The target is a 3-hydroxyacyl-CoA dehydrogenase family protein.

Target sequence: MHELKRVMVVGAGTMGSQIALQTALSGRYGVTLVDTVAGQLDKARAQNQKLLDRSVEKARLTNEQAEQALRRIDHSSDLPESASNADLVIEAVIENIDAKRSVFEELGKHARPDAVLASNSSTIAISRLADITGKPERCCNMHFFHPVTVMQLCEVVRGPKTSDDTVQTAMEFVRSIDRTPVLLKKEIWGFIVNRILFAASEEAMRLLEGGYASAEDIDIAVQKGLNWPMGPFHLLDFSGLDVFYGAMQDRHRLGEGGEAPEVLRRLVEEGRLGRKTGKGFFDYD

Starting binder sequence: PSYFFVFLSFFRFYAILAKQFPDWSQDELFQATQQFFEYMKEKGHELDDDEATTEELMEEFIEMKR

Predicted starting complex, target first:
Amino acid sequence: MHELKRVMVVGAGTMGSQIALQTALSGRYGVTLVDTVAGQLDKARAQNQKLLDRSVEKARLTNEQAEQALRRIDHSSDLPESASNADLVIEAVIENIDAKRSVFEELGKHARPDAVLASNSSTIAISRLADITGKPERCCNMHFFHPVTVMQLCEVVRGPKTSDDTVQTAMEFVRSIDRTPVLLKKEIWGFIVNRILFAASEEAMRLLEGGYASAEDIDIAVQKGLNWPMGPFHLLDFSGLDVFYGAMQDRHRLGEGGEAPEVLRRLVEEGRLGRKTGKGFFDYD
Amino acid sequence: PSYFFVFLSFFRFYAILAKQFPDWSQDELFQATQQFFEYMKEKGHELDDDEATTEELMEEFIEMKR
């Protein structure tokens, strides 16, 4: 393990700004938040200031703690320079493979040889990004959950080439910023949390298709039996059947699972997309 | 927002409301949580926006329900 002193976060959107803030609040690291769009950096600074002001108001932090956290965050539009100074990099740009690969290519050119290079992606495993860096053994996923300052979990995912030292460093980093790391020993579509939730919704649809129970009764069973706040069919209707269907299509295209259940395909084709259309598995009009 | 993000946010807000209104049934908590999502939309606030504003809106929503 090597001592970490400076952390770079690439992408000043909601997740990146919050990861930078959580890192700075630890008091252990200098933080550089990088974005090519100056307005995005200004927005990130304002959003983090607002959150800190509220934390002081609620007595979660002293005014001094909030001021020191902000002072630890440098804002920059210069990725090459920032990368050359970072011991750990967390990429949190838009969820687009080409955008993320572009960032990882630049990290390969400019990051220190021993820097850990992590992606916050929820859908793009590090194996799709790591080789372009020329140092895939230093790459992993570090998947935080929104809001980062509230949600304790960070999924640390070992890629096929990720070294033990990289994993150990990432796990210790997450603990050092007061978040709870869990290790995936290898990549899988959906990691842990999203995969379990996806599988539960898919299984509910298989029960419906098989004629074992109505959508209403399956939801009641899950709510009353598992104490879920919402059953899977109401969740599908709330989230959008087209959104889930698109995710299943993507998973299938990647070879990570089978085709969508027939009931889902039929409802989507009929324009029954959930609450947003007034009808999905249930009628809301 | 993705399917997973919506579910996790729903669970989070439901749990907050359950603590504030311990006498409400699951159905009442479910409906109130849906109403909070609509309240955020009415205020022009997106689910993945500024957390400080999300907290403020939840506090306002809770007070309105009292």

All structures and binding effects described here are computed predictions, and none has been measured.

For this binder, changing glutamate 51 to serine is predicted to be binding-neutral. Glu51, in helix 3, rests against the target's Leu51 and Pro147, whereas the shorter serine reaches only Pro147. The binder's Phe10 also picks up target Pro229. The leucine contact appears dispensable here, and the starting binder remains the parent sequence, on which the next design is built.

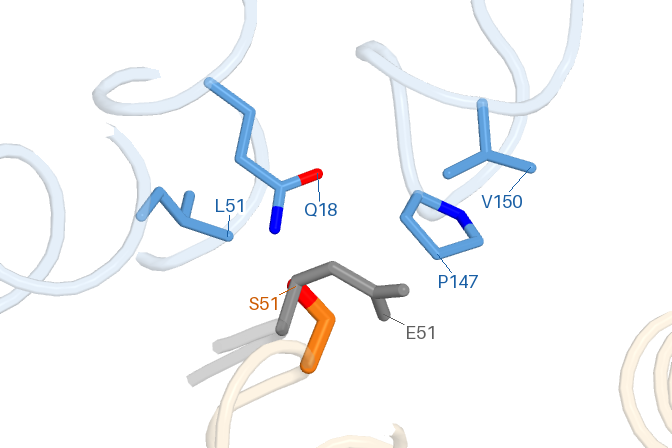
Binder glutamate 51 to serine near target Leu51 and Pro147, with the old side chain in gray, the new one in orange and target residues in blue. Dashes in these pictures mark polar contacts in a single prediction; only those that persist from model to model count as bonds in the text.

With glutamate 55 changed to aspartate, the binder is predicted to hold the target less firmly. From helix 3, Glu55 lies against target Arg54 and forms salt bridges with Arg54 and Arg60. Aspartate keeps the charge but is a methylene shorter, so it may fail to span those arginines. That is an inference, since this design cannot be placed reliably on the target. Glu55 stays.

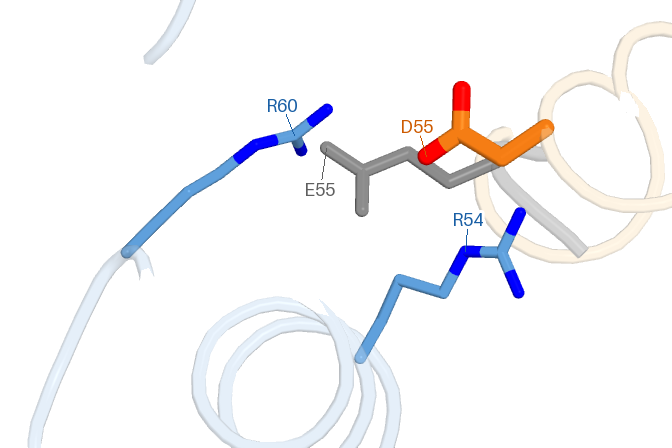
Binder glutamate 55 to aspartate, shown with target Arg54 and Arg60.

Calculations indicate that tyrosine 14 to leucine is neutral toward complex formation. Either side chain at this helix 1 position touches target Pro229, suggesting that a nonpolar surface serves without the ring or hydroxyl. The binder's Val6 and Phe10 gain contacts with target Ser239 and Pro229, respectively, to no evident benefit, and the parent sequence is unchanged.

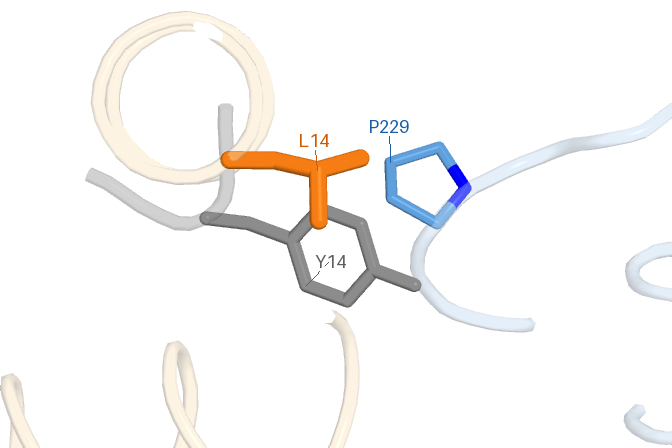
Binder tyrosine 14 to leucine beside target Pro229.

The glutamate 59 to histidine variant is modelled as a compromised binder. Glu59, in helix 3, pairs with the target's positively charged Arg54 and Lys58. Histidine is mostly uncharged at neutral pH and would probably give up those salt bridges, although there is no dependable structure of this complex to check. The replacement is dropped.

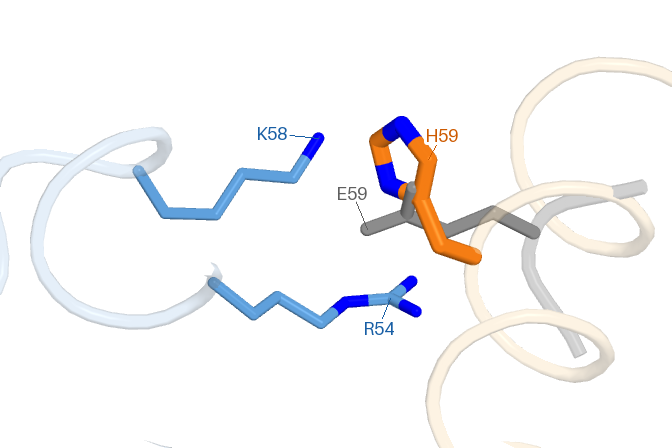
Binder glutamate 59 to histidine, shown with target Arg54 and Lys58.

Changing glutamate 55 to asparagine is expected to hinder binding. The new binding geometry is uncertain, but a neutral amide cannot reproduce the salt bridges to target Arg54 and Arg60. Because aspartate also fares worse, this position seems to need both the reach and the charge of glutamate, which the parent sequence retains.

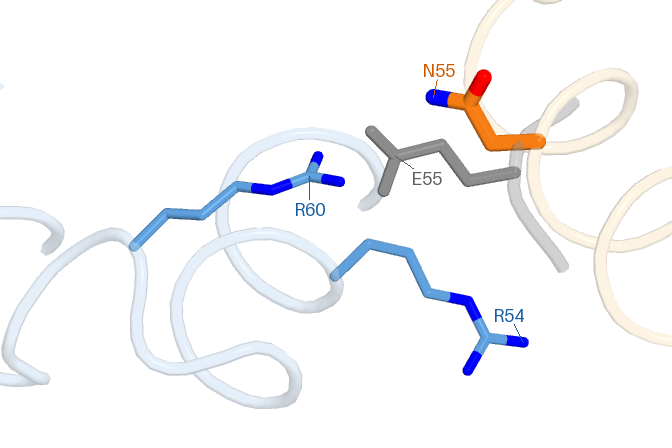
Binder glutamate 55 to asparagine, shown with target Arg54 and Arg60.

With alanine 52 changed to glutamine, the binder's computed hold on the target weakens. Ala52 nestles its methyl group among target Lys50, Leu51 and Arg54, where helix 3 meets a target helix. Glutamine may be too bulky for so close an approach, though no trustworthy arrangement emerges to show a clash. Alanine is kept.

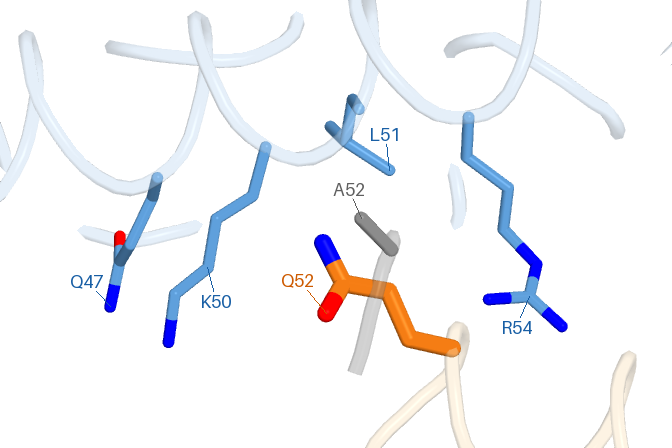
Binder alanine 52 to glutamine, shown with target Gln47, Lys50, Leu51 and Arg54.

The calculations suggest that glutamate 59 to aspartate favors complex formation. Asp59 preserves the salt bridges to target Arg54 and Lys58. Elsewhere, binder Phe10 gains target Pro229, binder Arg12 gains target Val150, and binder Gln26 trades a hydrogen bond with target Lys224 for one with Asn227.

Taken with the histidine result, this suggests that the negative charge matters and that a shorter acid lets the binder settle more comfortably. The same shortening hurts at position 55, so even a conservative replacement has to be judged site by site. This design becomes the parent sequence.

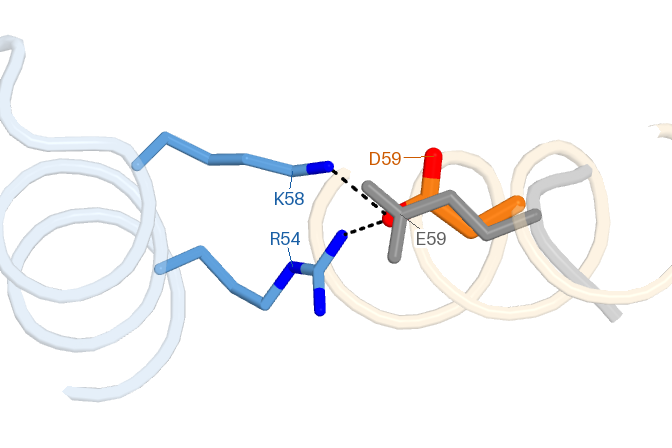
Binder glutamate 59 to aspartate, shown with target Arg54 and Lys58.

The aspartate 27 to proline variant behaves as a poorer binder in the predictions. Asp27, in helix 2, forms a salt bridge with target Lys224, while proline makes no lasting contact. The neighboring binder residue Gln26 also loses its hydrogen bonds to the target's Gln223 backbone and Asn227. Proline restricts the backbone and lacks an amide hydrogen, so local distortion may add to the loss of charge. Asp27 stays.

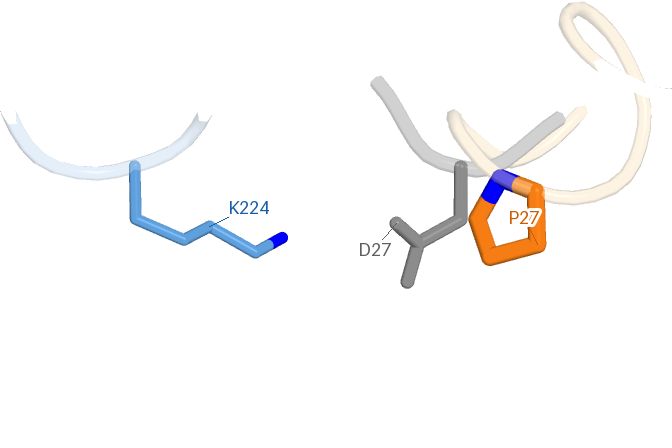
Binder aspartate 27 to proline near target Lys224.

For this binder, leucine 8 to isoleucine makes little difference to predicted binding. The helix 1 side chain shifts its contact from target Phe145 to Met151. Exchanging one hydrophobic partner for another at the same side-chain size is plausibly an even trade, and the parent sequence stands.

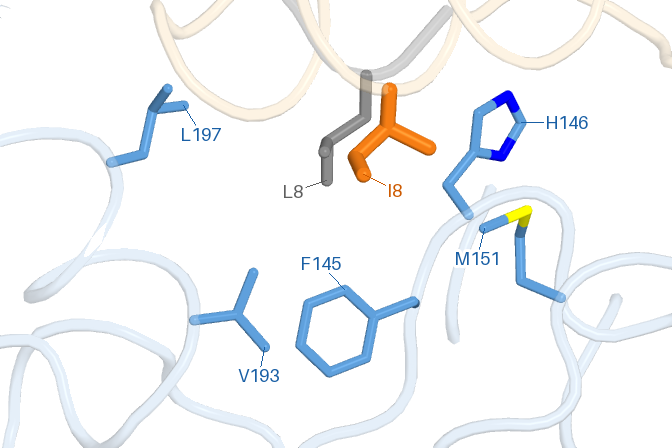
Binder leucine 8 to isoleucine among target Phe145, His146, Met151, Val193 and Leu197.

With proline 1 changed to valine, the binder is expected to hold the target about as firmly. Neither residue engages the target consistently from the binder's N-terminal loop, so there is apparently little to gain or lose. The replacement is not carried forward.

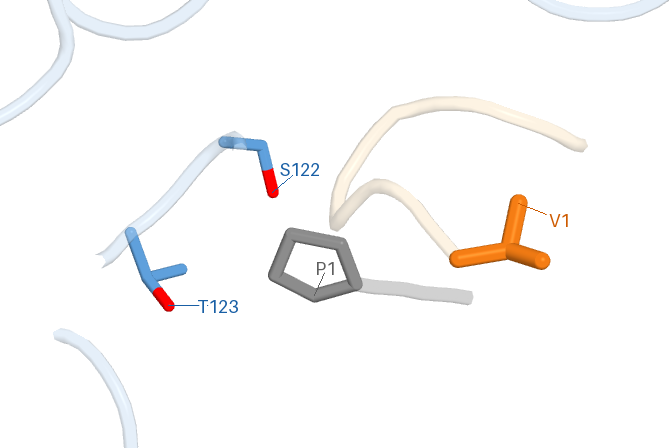
Binder proline 1 to valine, shown with target Ser122 and Thr123.

By calculation, glutamine 34 to glutamate neither favors nor disfavors the complex. Gln34, in helix 2, leans on target Phe238 and hydrogen bonds to Arg275. Glutamate makes a salt bridge with that arginine but leaves the phenylalanine. Binder Tyr3 and Phe4 add packing contacts, while binder Gln26 loses its bond to target Asn227. The gains and losses may cancel, and the parent sequence stays as it is.

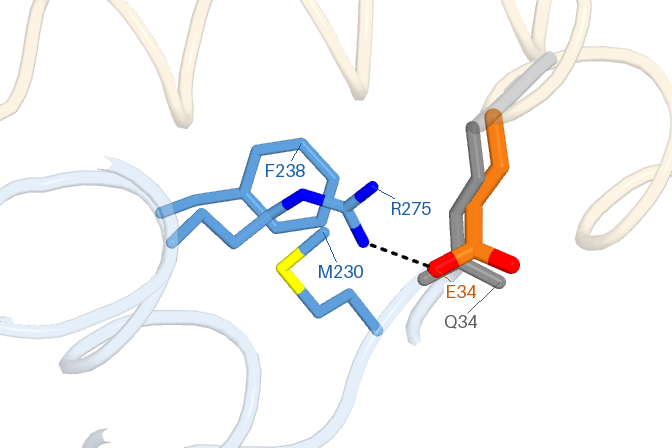
Binder glutamine 34 to glutamate near target Met230, Phe238 and Arg275.

The variant combining leucine 8 to isoleucine, phenylalanine 30 to glutamate and glutamine 34 to isoleucine is predicted to be a greatly improved binder. Ile8 touches target Phe145, as leucine does. In helix 2, Phe30 lies against target Met230 and His234, whereas Glu30 keeps Met230 and hydrogen bonds to Gln223. Ile34 gives up the hydrogen bond to target Arg275 but covers Met230 as well as Phe238.

Nearby, binder Gln26 gains packing against target Gln223 and hydrogen bonds to Lys224 and the Trp228 backbone. Binder Arg12 loses target Val150, and the backbone of binder Asp49 loses its bond to target Gln47.

One reading is that helix 2 now matches the surface better, with a polar group facing target Gln223 and a hydrophobic one facing Met230 and Phe238. Ile8 is neutral on its own, which points toward helix 2, but no single replacement can take the credit. All three enter the parent sequence.

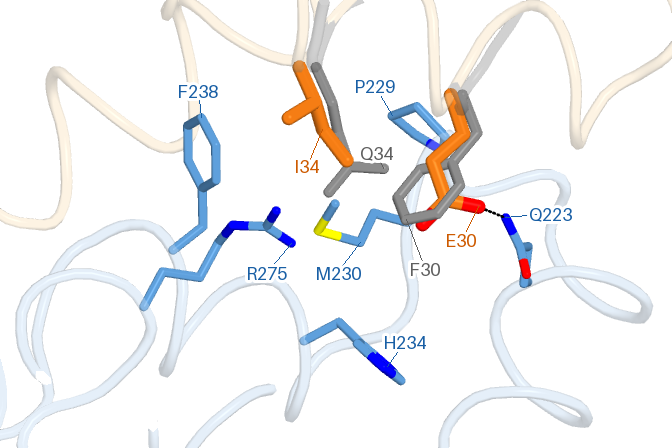
Binder phenylalanine 30 to glutamate and glutamine 34 to isoleucine, with target Gln223, Met230, His234, Phe238 and Arg275.

Changing isoleucine 34 to phenylalanine hinders binding in the model. The ring keeps isoleucine's contacts with target Met230 and Phe238 and also reaches Arg275, so the contacts alone do not explain the decline. A large, flat side chain may simply fit less well than a compact, branched one. Ile34 is retained.

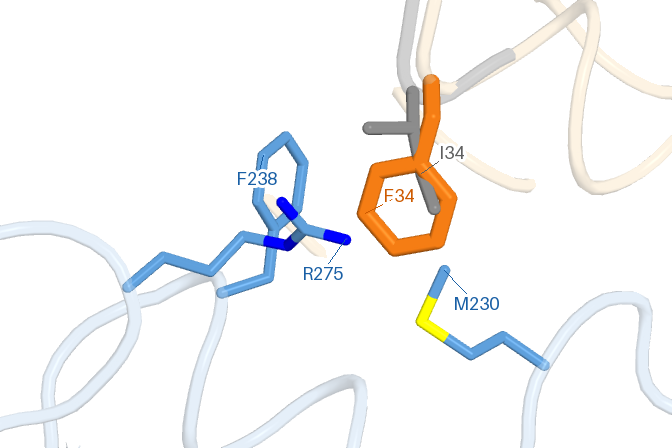
Binder isoleucine 34 to phenylalanine near target Met230, Phe238 and Arg275.

With phenylalanine 11 changed to valine, the predicted grip on the target is about the same. Phe11, in helix 1, contacts target Trp228 and Pro229, and valine keeps only the proline. Binder Phe10 and Gln26 also shed contacts, while binder Tyr3 gains target Ser201 and Leu235, which may compensate. The parent sequence keeps Phe11.

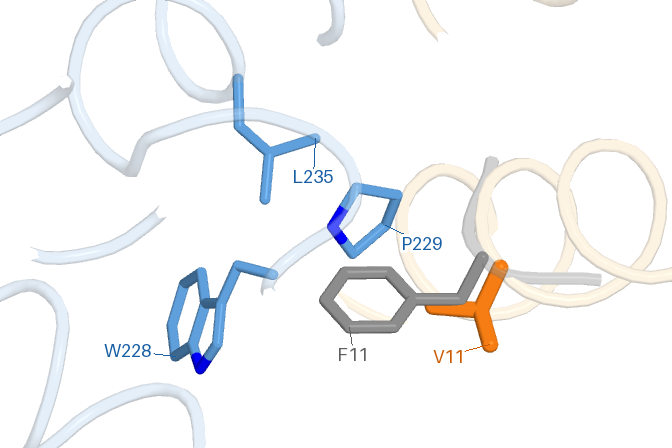
Binder phenylalanine 11 to valine beside target Trp228, Pro229 and Leu235.

Calculations indicate that threonine 53 to glutamate leaves complex formation essentially unaffected. Thr53, in helix 3, hydrogen bonds to target Lys50. Glutamate finds no stable partner, so placing an acid near a lysine does not guarantee a salt bridge. In the preceding loop, binder Asp49 gains bonds to target Lys43 and Gln47 as binder Asp50 loses touch with Gln47, perhaps evening things out. Thr53 stays.

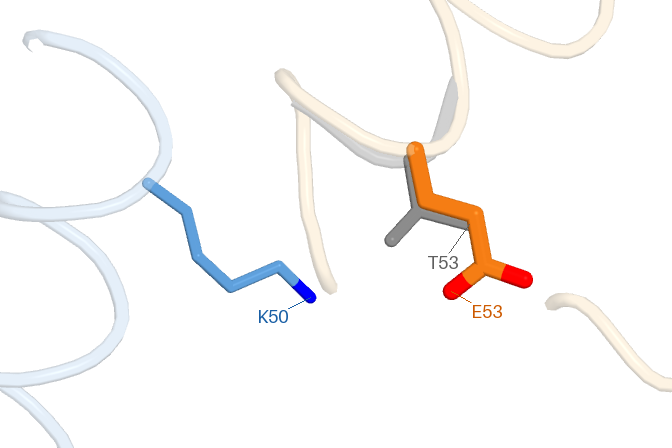
Binder threonine 53 to glutamate near target Lys50.

The phenylalanine 7 to valine variant is modelled as an improved binder. Both side chains sit against target Leu197 and Leu235, so the contacts offer no direct explanation. Possibly the smaller residue lets helix 1 lie on this hydrophobic surface with less crowding. Val7 joins the parent sequence.

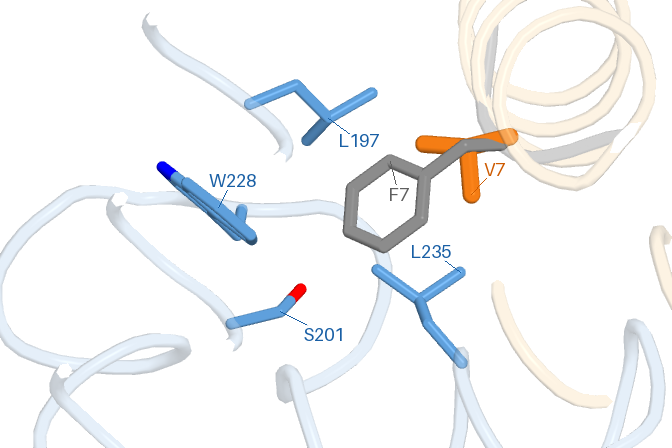
Binder phenylalanine 7 to valine among target Leu197, Ser201, Trp228 and Leu235.

For this binder, phenylalanine 4 to asparagine is computed to be binding-neutral. Phe4, in helix 1, rests on target Asn194 and Phe198. Asparagine loses Phe198 but touches Asn194 and Leu197 and hydrogen bonds to the Asn194 backbone. Binder Tyr3 meanwhile exchanges target Leu197 for Ser201 and Leu235. The polar bond may offset the lost aromatic packing, and the replacement is not adopted.

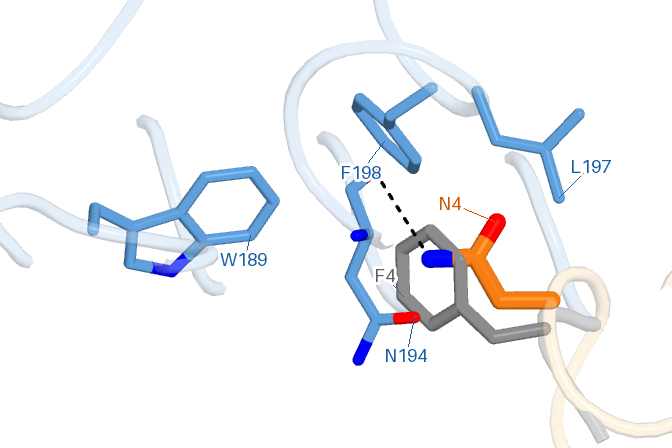
Binder phenylalanine 4 to asparagine among target Trp189, Asn194, Leu197 and Phe198.

The best design in the series carries phenylalanine 7 to valine, leucine 8 to isoleucine, phenylalanine 30 to glutamate, glutamine 34 to isoleucine and glutamate 59 to aspartate. It is predicted to bind far better than the starting sequence, and its interface is modelled with confidence.

Final binder sequence: PSYFFVVISFFRFYAILAKQFPDWSQDELEQATIQFFEYMKEKGHELDDDEATTEELMDEFIEMKR

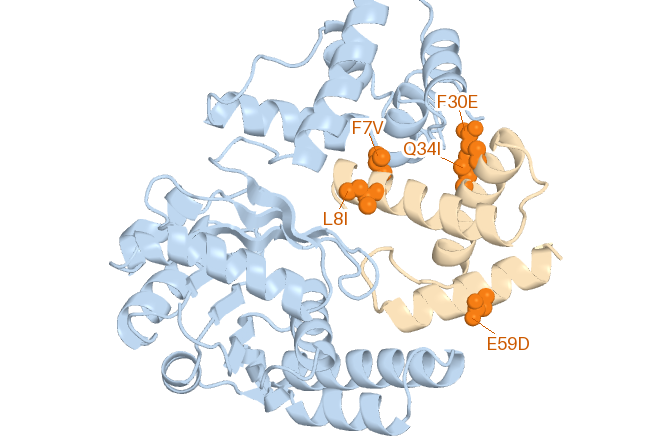
The whole final complex, with the target in pale blue, the binder in pale orange and the side chains that differ from the start as orange spheres.

Against this target, the predictions favor a largely hydrophobic face on helix 1. Binder Tyr3, Val6, Val7, Ile8 and Phe10 cover a surface that includes target Phe145, Leu197, Met230, Leu235 and Phe238. That face need not be aromatic throughout: valine is preferred to phenylalanine at position 7, and positions 4, 11 and 14 individually tolerate asparagine, valine and leucine, respectively.

On helix 2, the favored combination is a compact hydrophobic residue at position 34, against target Met230 and Phe238, with polar Gln26, Asp27 and Glu30 bonding to the target's Gln223 and Lys224 region. On helix 3, the predictions favor acids of suitable length facing target Arg54, Lys58 and Arg60, namely glutamate at 55 and aspartate at 59, along with a small alanine at 52. They argue against removing either of those charges, shortening the side chain at 55, enlarging 52 to glutamine, or placing proline at 27 or phenylalanine at 34.